Interviewer: How does a nanobody grip a surface where a tryptophan and small hydrophobic side chains lie among charged ones? That is the problem posed by the single-strand DNA-binding protein of Rhodothermus profundi.

The target sequence is: MGQEHLQRTVNQVILLGRLAVLPERMSEEKGLPVCRMQLVTEEWTHDAAGALTTRTEHHVLQAEGALADFCLQRLVPGQQLYIEGVLRRNEQAAHGQPWPVVVHVQKLLVASWKTDIEAEDREPQ

The starting nanobody is: EVQLVESGGGLVQAGESLRLSCAASGSISGIFSTGWYRQPPGKQREGVAAIVGGDDKLYAESVKGRFAISKANAKNTVYLQMNSLRPEDTAVYYCKVSKAAGSYWGQGTQVTVSS

Co-folded model of the target and the binder:
């Protein structure tokens, strides 16, 4: 039961963060809608002296097709998102400029912090 | 968008306790974390305690076991209970709220611990 040799590499990204700004509609690719998003993640560690420190990362996400339409129509800044995707580079990079690596979204779930909702007849967001 | 007001600081003797409060006004939805930082005299501001993610609590090593962070969601207020205070806990204490769009800070409240 060996693995297929075509599975010798891995390109996977898993993120849980919050949307920073409204999703942005991009030019279509091959007739499919495309949207771009900025997801923010926050990481907590202790420094050498034992004090708490944080690191904030901004991730550029890109979605296509029906998922792009959903993002453009439904998502608002501050929403918590669980993301699975792959790293991609803009293949149309012009003139040798550095291009951002984006996360091409394969799976997106809108999530809530456990403490965001209480059962005392509150409505969902 | 979010305003933070700290209270509860003061002058106390070593071994005594204080409770700091941080009242938030505005929307608290979409918050990554809420925390307490302190700036000792002549030193850089340092993180002391935080509530992150759902309800996970983190502490600086120097305060673990003595300080406790908590929140009262109905009052939009975060607390820092400081027990067994030491002179080295003397600092201006700041409340901070982090959201994806940025961070918000309170004005600070002075805590002075005399021996």
């Amino acid at each position: 039961m060996g693995q297929e040799h075509l599975q010798r590499t891995v390109n996977q990204v898993i993120l849980l963060g919050r949307l920073a700004v409204l999703p942005e509609r991009m030019s279509e690719e091959k007739g499919l809608p495309v949207c771009r998003m900025q997801l923010v993640t926050e990481e907590w560690t202790h420094d050498a002296a034992g004090a708490l420190t944080t690191r904030t990362e901004h991730h550029v996400l890109q979605a296509e097709g029906a998922l792009a339409d959903f993002c453009l129509q439904r998502l608002v800044p501050g929403q918590q998102l669980y993301i699975e995707g792959v790293l991609r580079r803009n293949e149309q990079a012009a003139h040798g400029q550095p291009w951002p690596v984006v996360v091409h979204v394969q799976k997106l779930l809108v999530a809530s912090w456990k403490t965001d909702i209480e059962a005392e007849d509150r409505e969902p967001q | 968008e979010v305003q933070l007001v700290e209270s509860g600081g003061g002058l106390v003797q070593a071994g005594e306790s204080l409770r700091l409060s941080c009242a938030a006004s505005g929307s608290i939805s979409g918050i990554f974390s809420t925390g307490w930082y302190r700036q000792p005299p002549g030193k850089q501001r340092e993180g002391v305690a935080a509530i992150v993610g759902g309800d996970d609590k983190l502490y600086a090593e120097s305060v673990k076991g003595r300080f406790a962070i908590s929140k009262a969601n109905a009052k939009n207020t975060v607390y820092l209970q400081m027990n067994s205070l030491r002179p080295e806990d003397t600092a201006v204490y700041y409340c901070k709220v982090s959201k994806a769009a940025g961070s918000y800070w309170g004005q600070g409240t002075q805590v002075t611990v005399s021996s």

Designer: In the starting model, binder Phe32 lies against the target's Gly17, Arg18, Val40 and Glu42, while binder Ser33 and Ser98 hydrogen-bond to that glutamate. Binder Ala50, Val52 and Leu58 gather around target Trp44. Numbering runs sequentially along each chain, without an antibody scheme. Every structure and effect here is a prediction, with no experiment behind it. Each variant is compared with the baseline, the best design up to that point.

Interviewer: What does the swap S29Y do in CDR1?

Designer: Ser29 has no lasting contact with the target. Tyrosine is expected to help, and it enters the baseline. It rests against target Gly78 and Glu120, probably bridging a gap that serine is too short to cross.

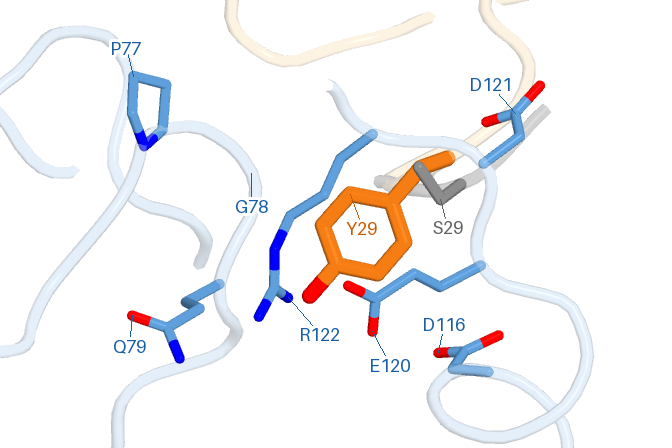
S29Y near target Gly78, Gln79 and Glu120, with the old side chain gray, the new one orange and target residues blue. In every panel, a dashed line is a polar contact in that particular model; the text goes by what most predictions agree on, which may be fewer bonds.

Interviewer: What about F32E with A100G?

Designer: Phe32 covers target Arg18, Val40 and Glu42, and Ala100 in CDR3 meets target Arg18, Ala20 and Val40. The pair is expected to hurt badly, and no reliable binding arrangement emerges. Both swaps strip nonpolar surface from the same patch, which may explain it.

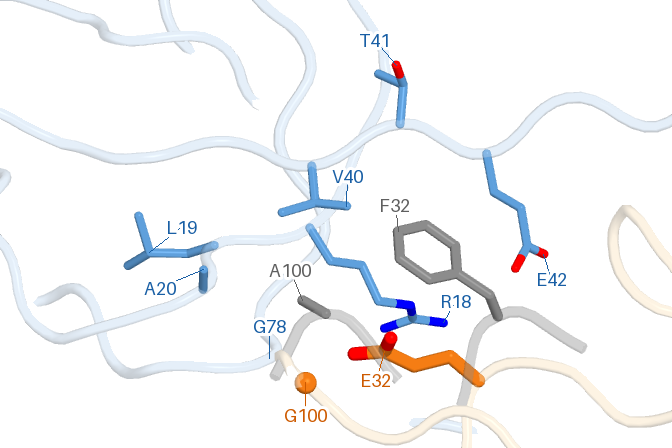
F32E and A100G, overlaid on the earlier pose, beside target Arg18, Ala20, Val40 and Glu42.

Interviewer: And I28T with F32L, both in CDR1?

Designer: Ile28 has no steady partner, while Phe32 sits on that same patch. This variant is expected to help, so both swaps stay. The binder shifts, with Thr28 grazing target Asp116 and Ile117, and Leu32 lying against target Arg18 and Glu42. An aromatic ring seems unnecessary at 32, though neither swap can be credited separately.

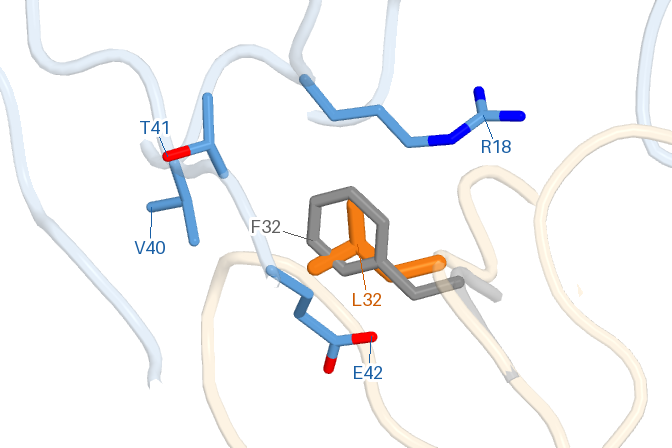
F32L with target Arg18, Val40 and Glu42.

Interviewer: How do T28V, I31T, L58F and S98Y fare together?

Designer: Thr28 brushes target Asp116 and Ile117, and Ile31 hydrogen-bonds through its backbone to target Arg18 and Asp116. Leu58 touches target Trp44 and Leu52, and Ser98 bonds to target Glu42. The set is expected to hurt severely, leaving no dependable pose. The larger rings may crowd the interface, but four swaps obscure the cause.

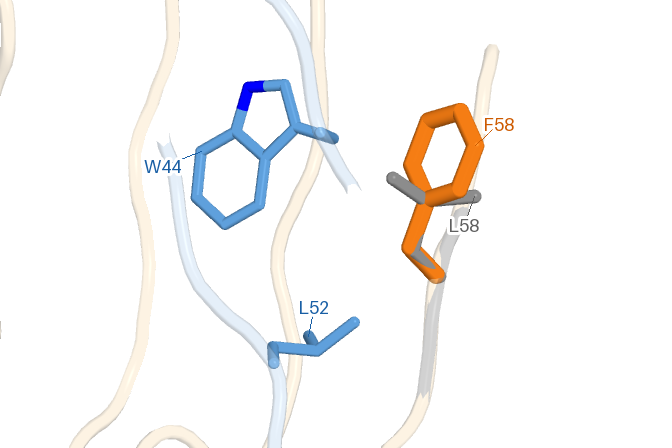
L58F, overlaid on the earlier pose, with target Trp44 and Leu52.

Interviewer: What happens with Y29I alone?

Designer: In the baseline, Tyr29 lies against target Gly78 and Gln79. Isoleucine is expected to hurt, so tyrosine remains. The new side chain holds no steady contact, suggesting that a short, branched group cannot cover this surface as a flat ring does.

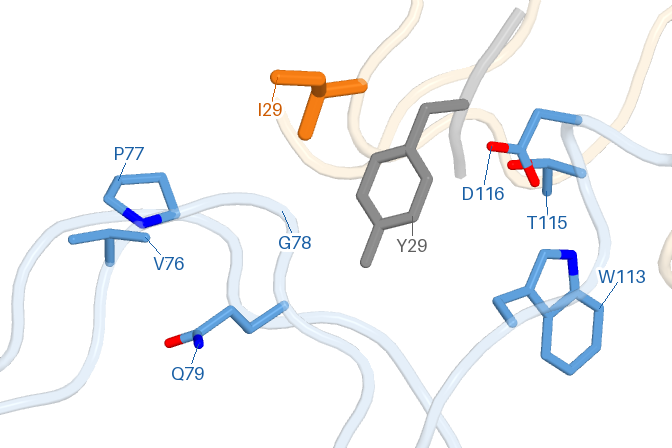
Y29I near target Pro77, Gly78 and Gln79.

Interviewer: And K57T in CDR2?

Designer: Lys57 makes no persistent contact. The swap is expected to make little difference and is not kept. The pose shifts, but threonine finds no partner either.

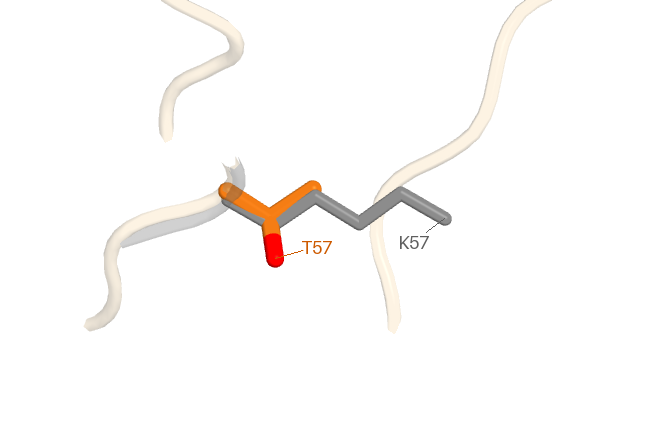
K57T, with no target residue near enough to draw.

Interviewer: Staying in CDR2, what of A50I with L58F?

Designer: Both original residues touch target Trp44, and Leu58 also meets target Leu52. Enlarging them together is expected to hurt greatly, and the binder cannot be placed with confidence. The space around the tryptophan may already be filled, so that extra hydrophobic bulk gets in the way.

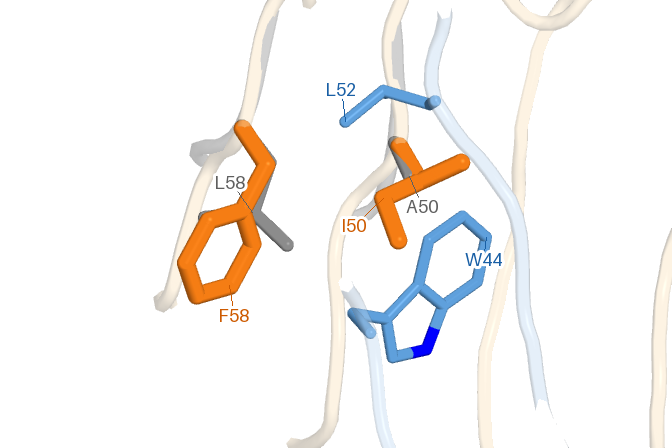
A50I and L58F, superimposed on the earlier pose, beside target Trp44 and Leu52.

Interviewer: What does a positive charge do, as in L32K?

Designer: Leu32 rests on target Arg18 and Glu42. This single swap is expected to hurt sharply, with no convincing pose. Lysine could in principle pair with the glutamate, but it would also approach the arginine, and partly burying its charge probably costs too much.

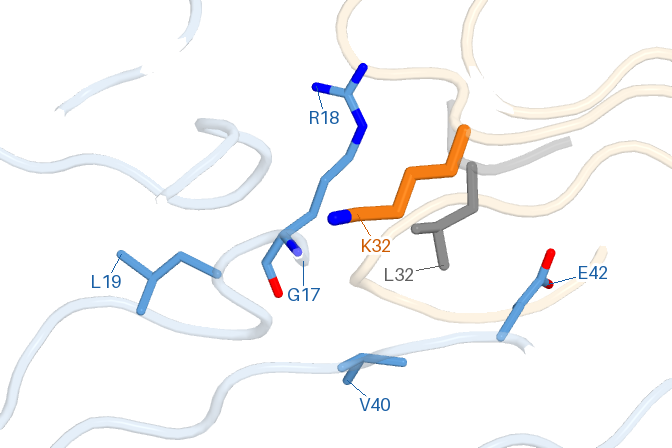
L32K, overlaid on the earlier pose, near target Arg18, Val40 and Glu42.

Interviewer: How about G26P, G30S, S33P and S98T?

Designer: Gly26 has no steady contact, and Gly30 skims target Arg18, Gly78 and Asp116. Both serines hydrogen-bond to target Glu42, with Ser33 also touching target Trp44. Together the swaps are expected to hurt heavily, and the pose becomes uncertain. Proline at 33 removes a bonding hydroxyl and restricts the backbone, which is one plausible cause among several.

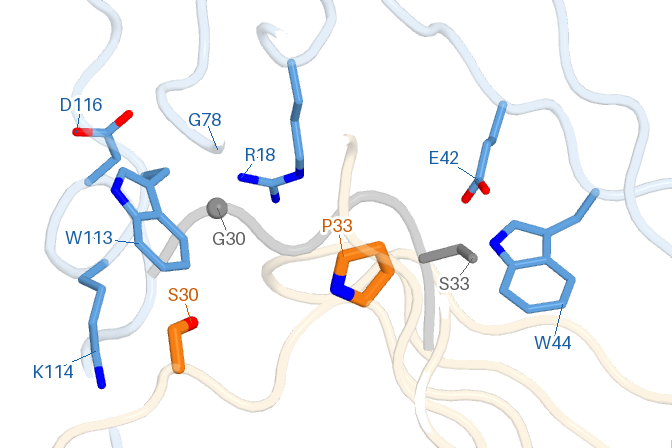
S33P and G30S with target Arg18, Glu42, Trp44 and Gly78.

Interviewer: And G26A, Y29K, A50L and A100Q?

Designer: Gly26 is without a partner, but Tyr29 meets target Gly78 and Gln79, Ala50 meets target Trp44, and Ala100 meets target Arg18, Ala20 and Val40. This combination is expected to hurt a great deal. No trustworthy complex results, perhaps because a ring is lost while two small contact residues grow.

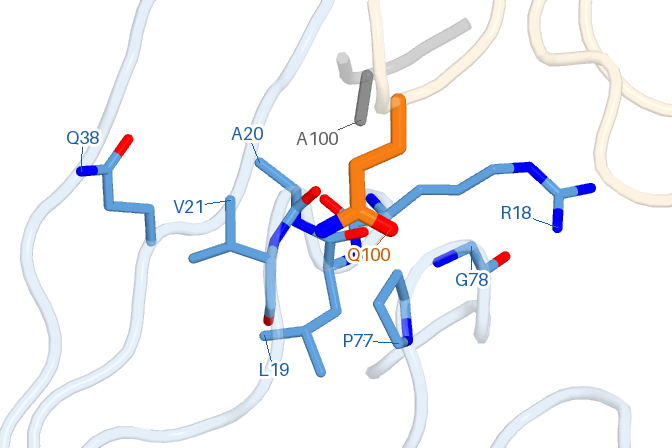
A100Q, superimposed on the earlier pose, near target Arg18, Leu19 and Ala20.

Interviewer: What comes of Y29R, L32F, Y59G and A101P?

Designer: Tyr29 and Leu32 occupy their usual patches, the backbone of Tyr59 bonds to target His46, and Ala101 just reaches target Ala20. The variant is expected to hurt substantially. Arg29 only grazes target Val76 and Gln79, while Phe32 adds target Val40, and Gly59 and Pro101 preserve the old contacts. Weaker packing at 29 or altered backbone flexibility could be responsible.

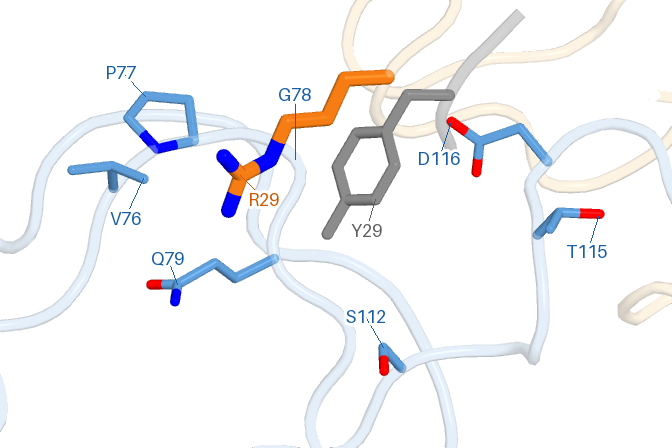
Y29R beside target Val76, Gly78 and Gln79.

Interviewer: What about L32M, D55G, K57T and S103E?

Designer: Of these, only Leu32 has steady contacts, with target Arg18 and Glu42. The set is expected to help, and all four swaps join the baseline. Met32 also reaches target Val40, Gly55 brushes target Thr115, and Thr57 and Glu103 remain unengaged. Binder Ile31 loses its backbone bond to target Arg18. Flexible methionine may fit the patch better, although its contribution is not isolated.

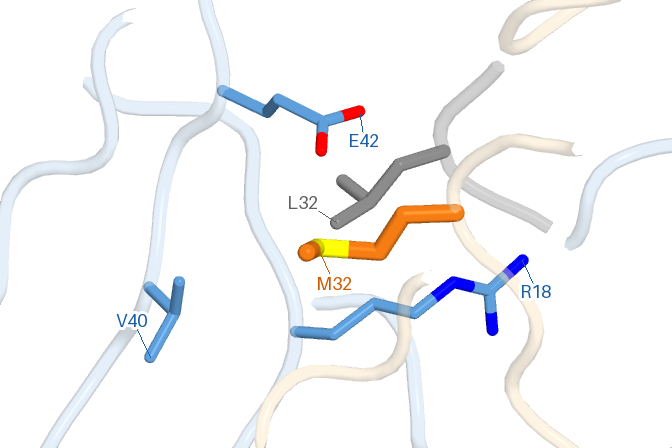
L32M with target Arg18, Val40 and Glu42.

Interviewer: How does G53I with A100L compare?

Designer: Gly53 in CDR2 lightly touches target Trp113, and Ala100 sits against target Arg18, Ala20 and Val40. These swaps are expected to hurt considerably. Leu100 keeps those partners, but the binder shifts and Ile53 meets target Gly17 and Gln80. Binder Ile31 regains its bond, and Met32 and Glu61 pick up target Thr41 and His46, respectively. The added contacts do not explain the loss.

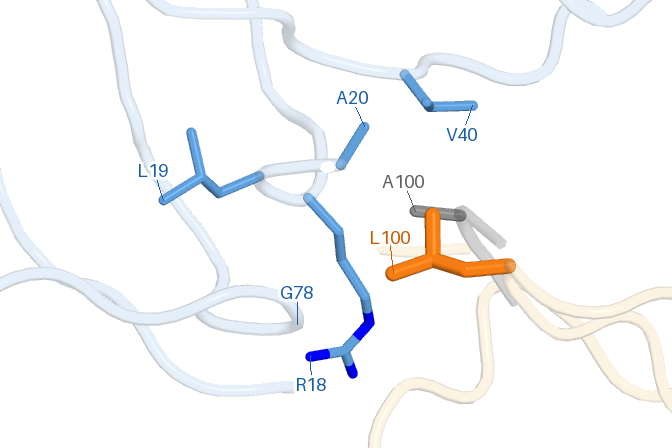
A100L near target Arg18, Ala20 and Val40.

Interviewer: And G55Y by itself?

Designer: Gly55 makes only glancing contact with target Thr115. Tyrosine is expected neither to help nor to hurt, so glycine stays. The ring finds no stable partner and probably faces solvent.

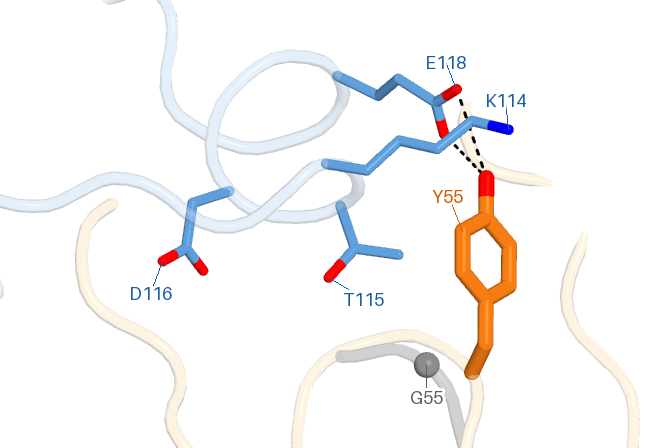
G55Y near target Lys114, Thr115 and Asp116.

Interviewer: What does G30S with M32E do?

Designer: Gly30 skims target Arg18 and Gly78, while Met32 covers target Arg18, Val40 and Glu42. The two swaps are expected to hurt badly. Ser30 settles against target Gly78, and Glu32 forms a salt bridge with target Arg18 but also lies close to target Glu42. Repulsion between the acids may outweigh the bridge.

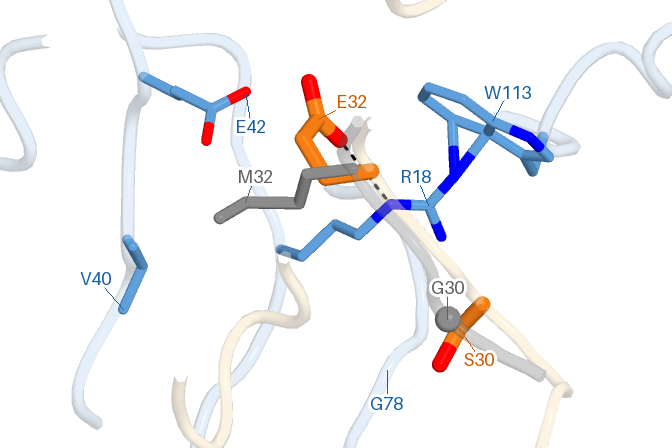
M32E and G30S beside target Arg18, Glu42 and Gly78.

Interviewer: What about a different ring, Y29W?

Designer: Tyr29 rests on target Gly78 and Gln79. Tryptophan is expected to leave things about level, and tyrosine is retained. Trp29 keeps both contacts, adds target Lys114 and Ile117, and hydrogen-bonds to the backbone of target Pro77. Either ring seems to suffice, with no evident reward for the extra contacts.

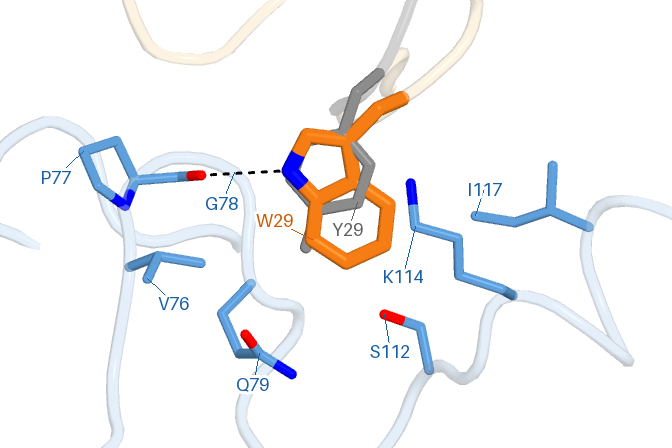
Y29W with target Pro77, Gly78, Gln79, Lys114 and Ile117.

Interviewer: And V52T in CDR2?

Designer: Val52 presses against target Trp44. Threonine is expected to hurt severely, and the model offers no secure pose. The two residues are similar in shape, with a hydroxyl replacing a methyl, so the likely problem is polarity against the tryptophan's ring.

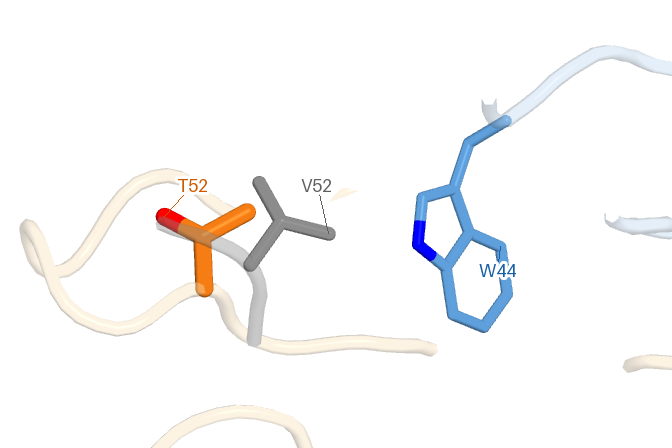
V52T, overlaid on the earlier pose, beside target Trp44.

Interviewer: What does M32E do alone?

Designer: Met32 spans target Arg18, Val40 and Glu42. Glutamate is expected to hurt, though less than it does alongside G30S. It again bridges to the arginine, sits near the target's glutamate and loses the valine, while binder Ile31 recovers its backbone bond. Charge seems a poor trade for nonpolar packing here, and the comparison suggests that Ser30 adds a cost in the paired variant.

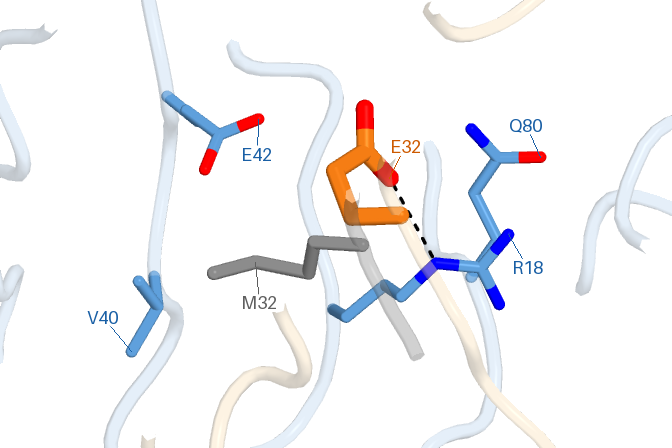
M32E with target Arg18, Val40 and Glu42.

Interviewer: How do I31L, G53N, L58F and S98P fare?

Designer: Ile31 grazes target Arg18 and Asp116, and Gly53 grazes target Trp113. Leu58 lies on target Trp44 and Leu52, and Ser98 bonds to target Glu42. This variant is expected to hurt greatly, with no credible placement. Proline cannot supply the serine's hydrogen bond, and phenylalanine may crowd the tryptophan, though L58F never appears alone.

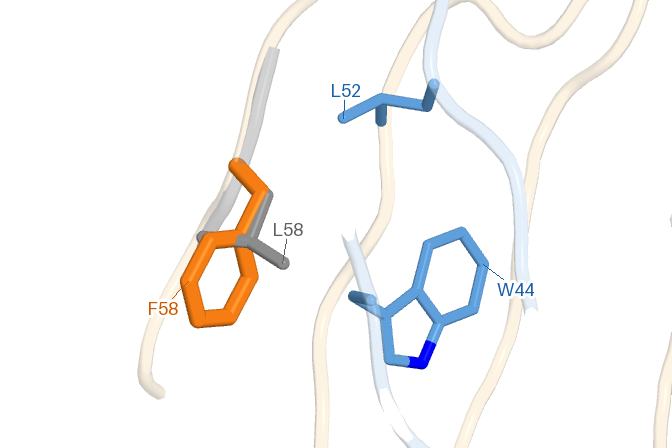
L58F, superimposed on the earlier pose, near target Trp44 and Leu52.

Interviewer: Which design comes out best overall?

Designer: The one carrying I28T, S29Y, F32M, D55G, K57T and S103E. It is predicted to be far better than the start, with a confidently modelled interface.

Its sequence is: EVQLVESGGGLVQAGESLRLSCAASGSTYGIMSTGWYRQPPGKQREGVAAIVGGGDTLYAESVKGRFAISKANAKNTVYLQMNSLRPEDTAVYYCKVSKAAGEYWGQGTQVTVSS

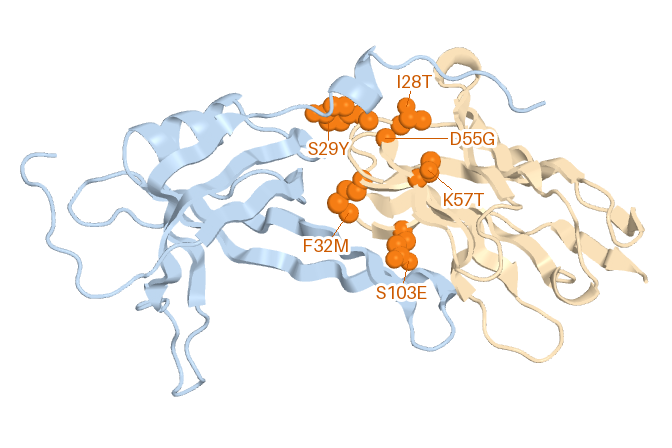
The whole final complex, with the target pale blue, the binder pale orange and side chains that differ from the start as orange spheres.

Interviewer: So what does this target want from a binder?

Designer: The predictions favor an aromatic ring at binder position 29, over target Gly78 and Gln79, and an uncharged, hydrophobic side chain such as methionine at 32, across target Arg18, Val40 and Glu42. Around target Trp44 they favor the binder's compact, nonpolar Ala50, Val52 and Leu58, with the clearest evidence for valine. They also favor keeping binder Ser33 and Ser98 bonded to target Glu42, and Ala100 small, although those positions change only in combinations.

The modelled interface also has backbone hydrogen bonds from binder Gly47, Tyr59 and Glu61 to target Leu52, His46 and Gly50, respectively. The binder's framework meets the target's tail, with Arg19 and Tyr79 against target Pro124 and Lys75 paired with target Glu123. Binder positions 55 and 57 appear tolerant. The predictions argue against either charge at 32, polarity at 52 and added bulk beside the target's tryptophan, and against assuming that more contacts make a better design.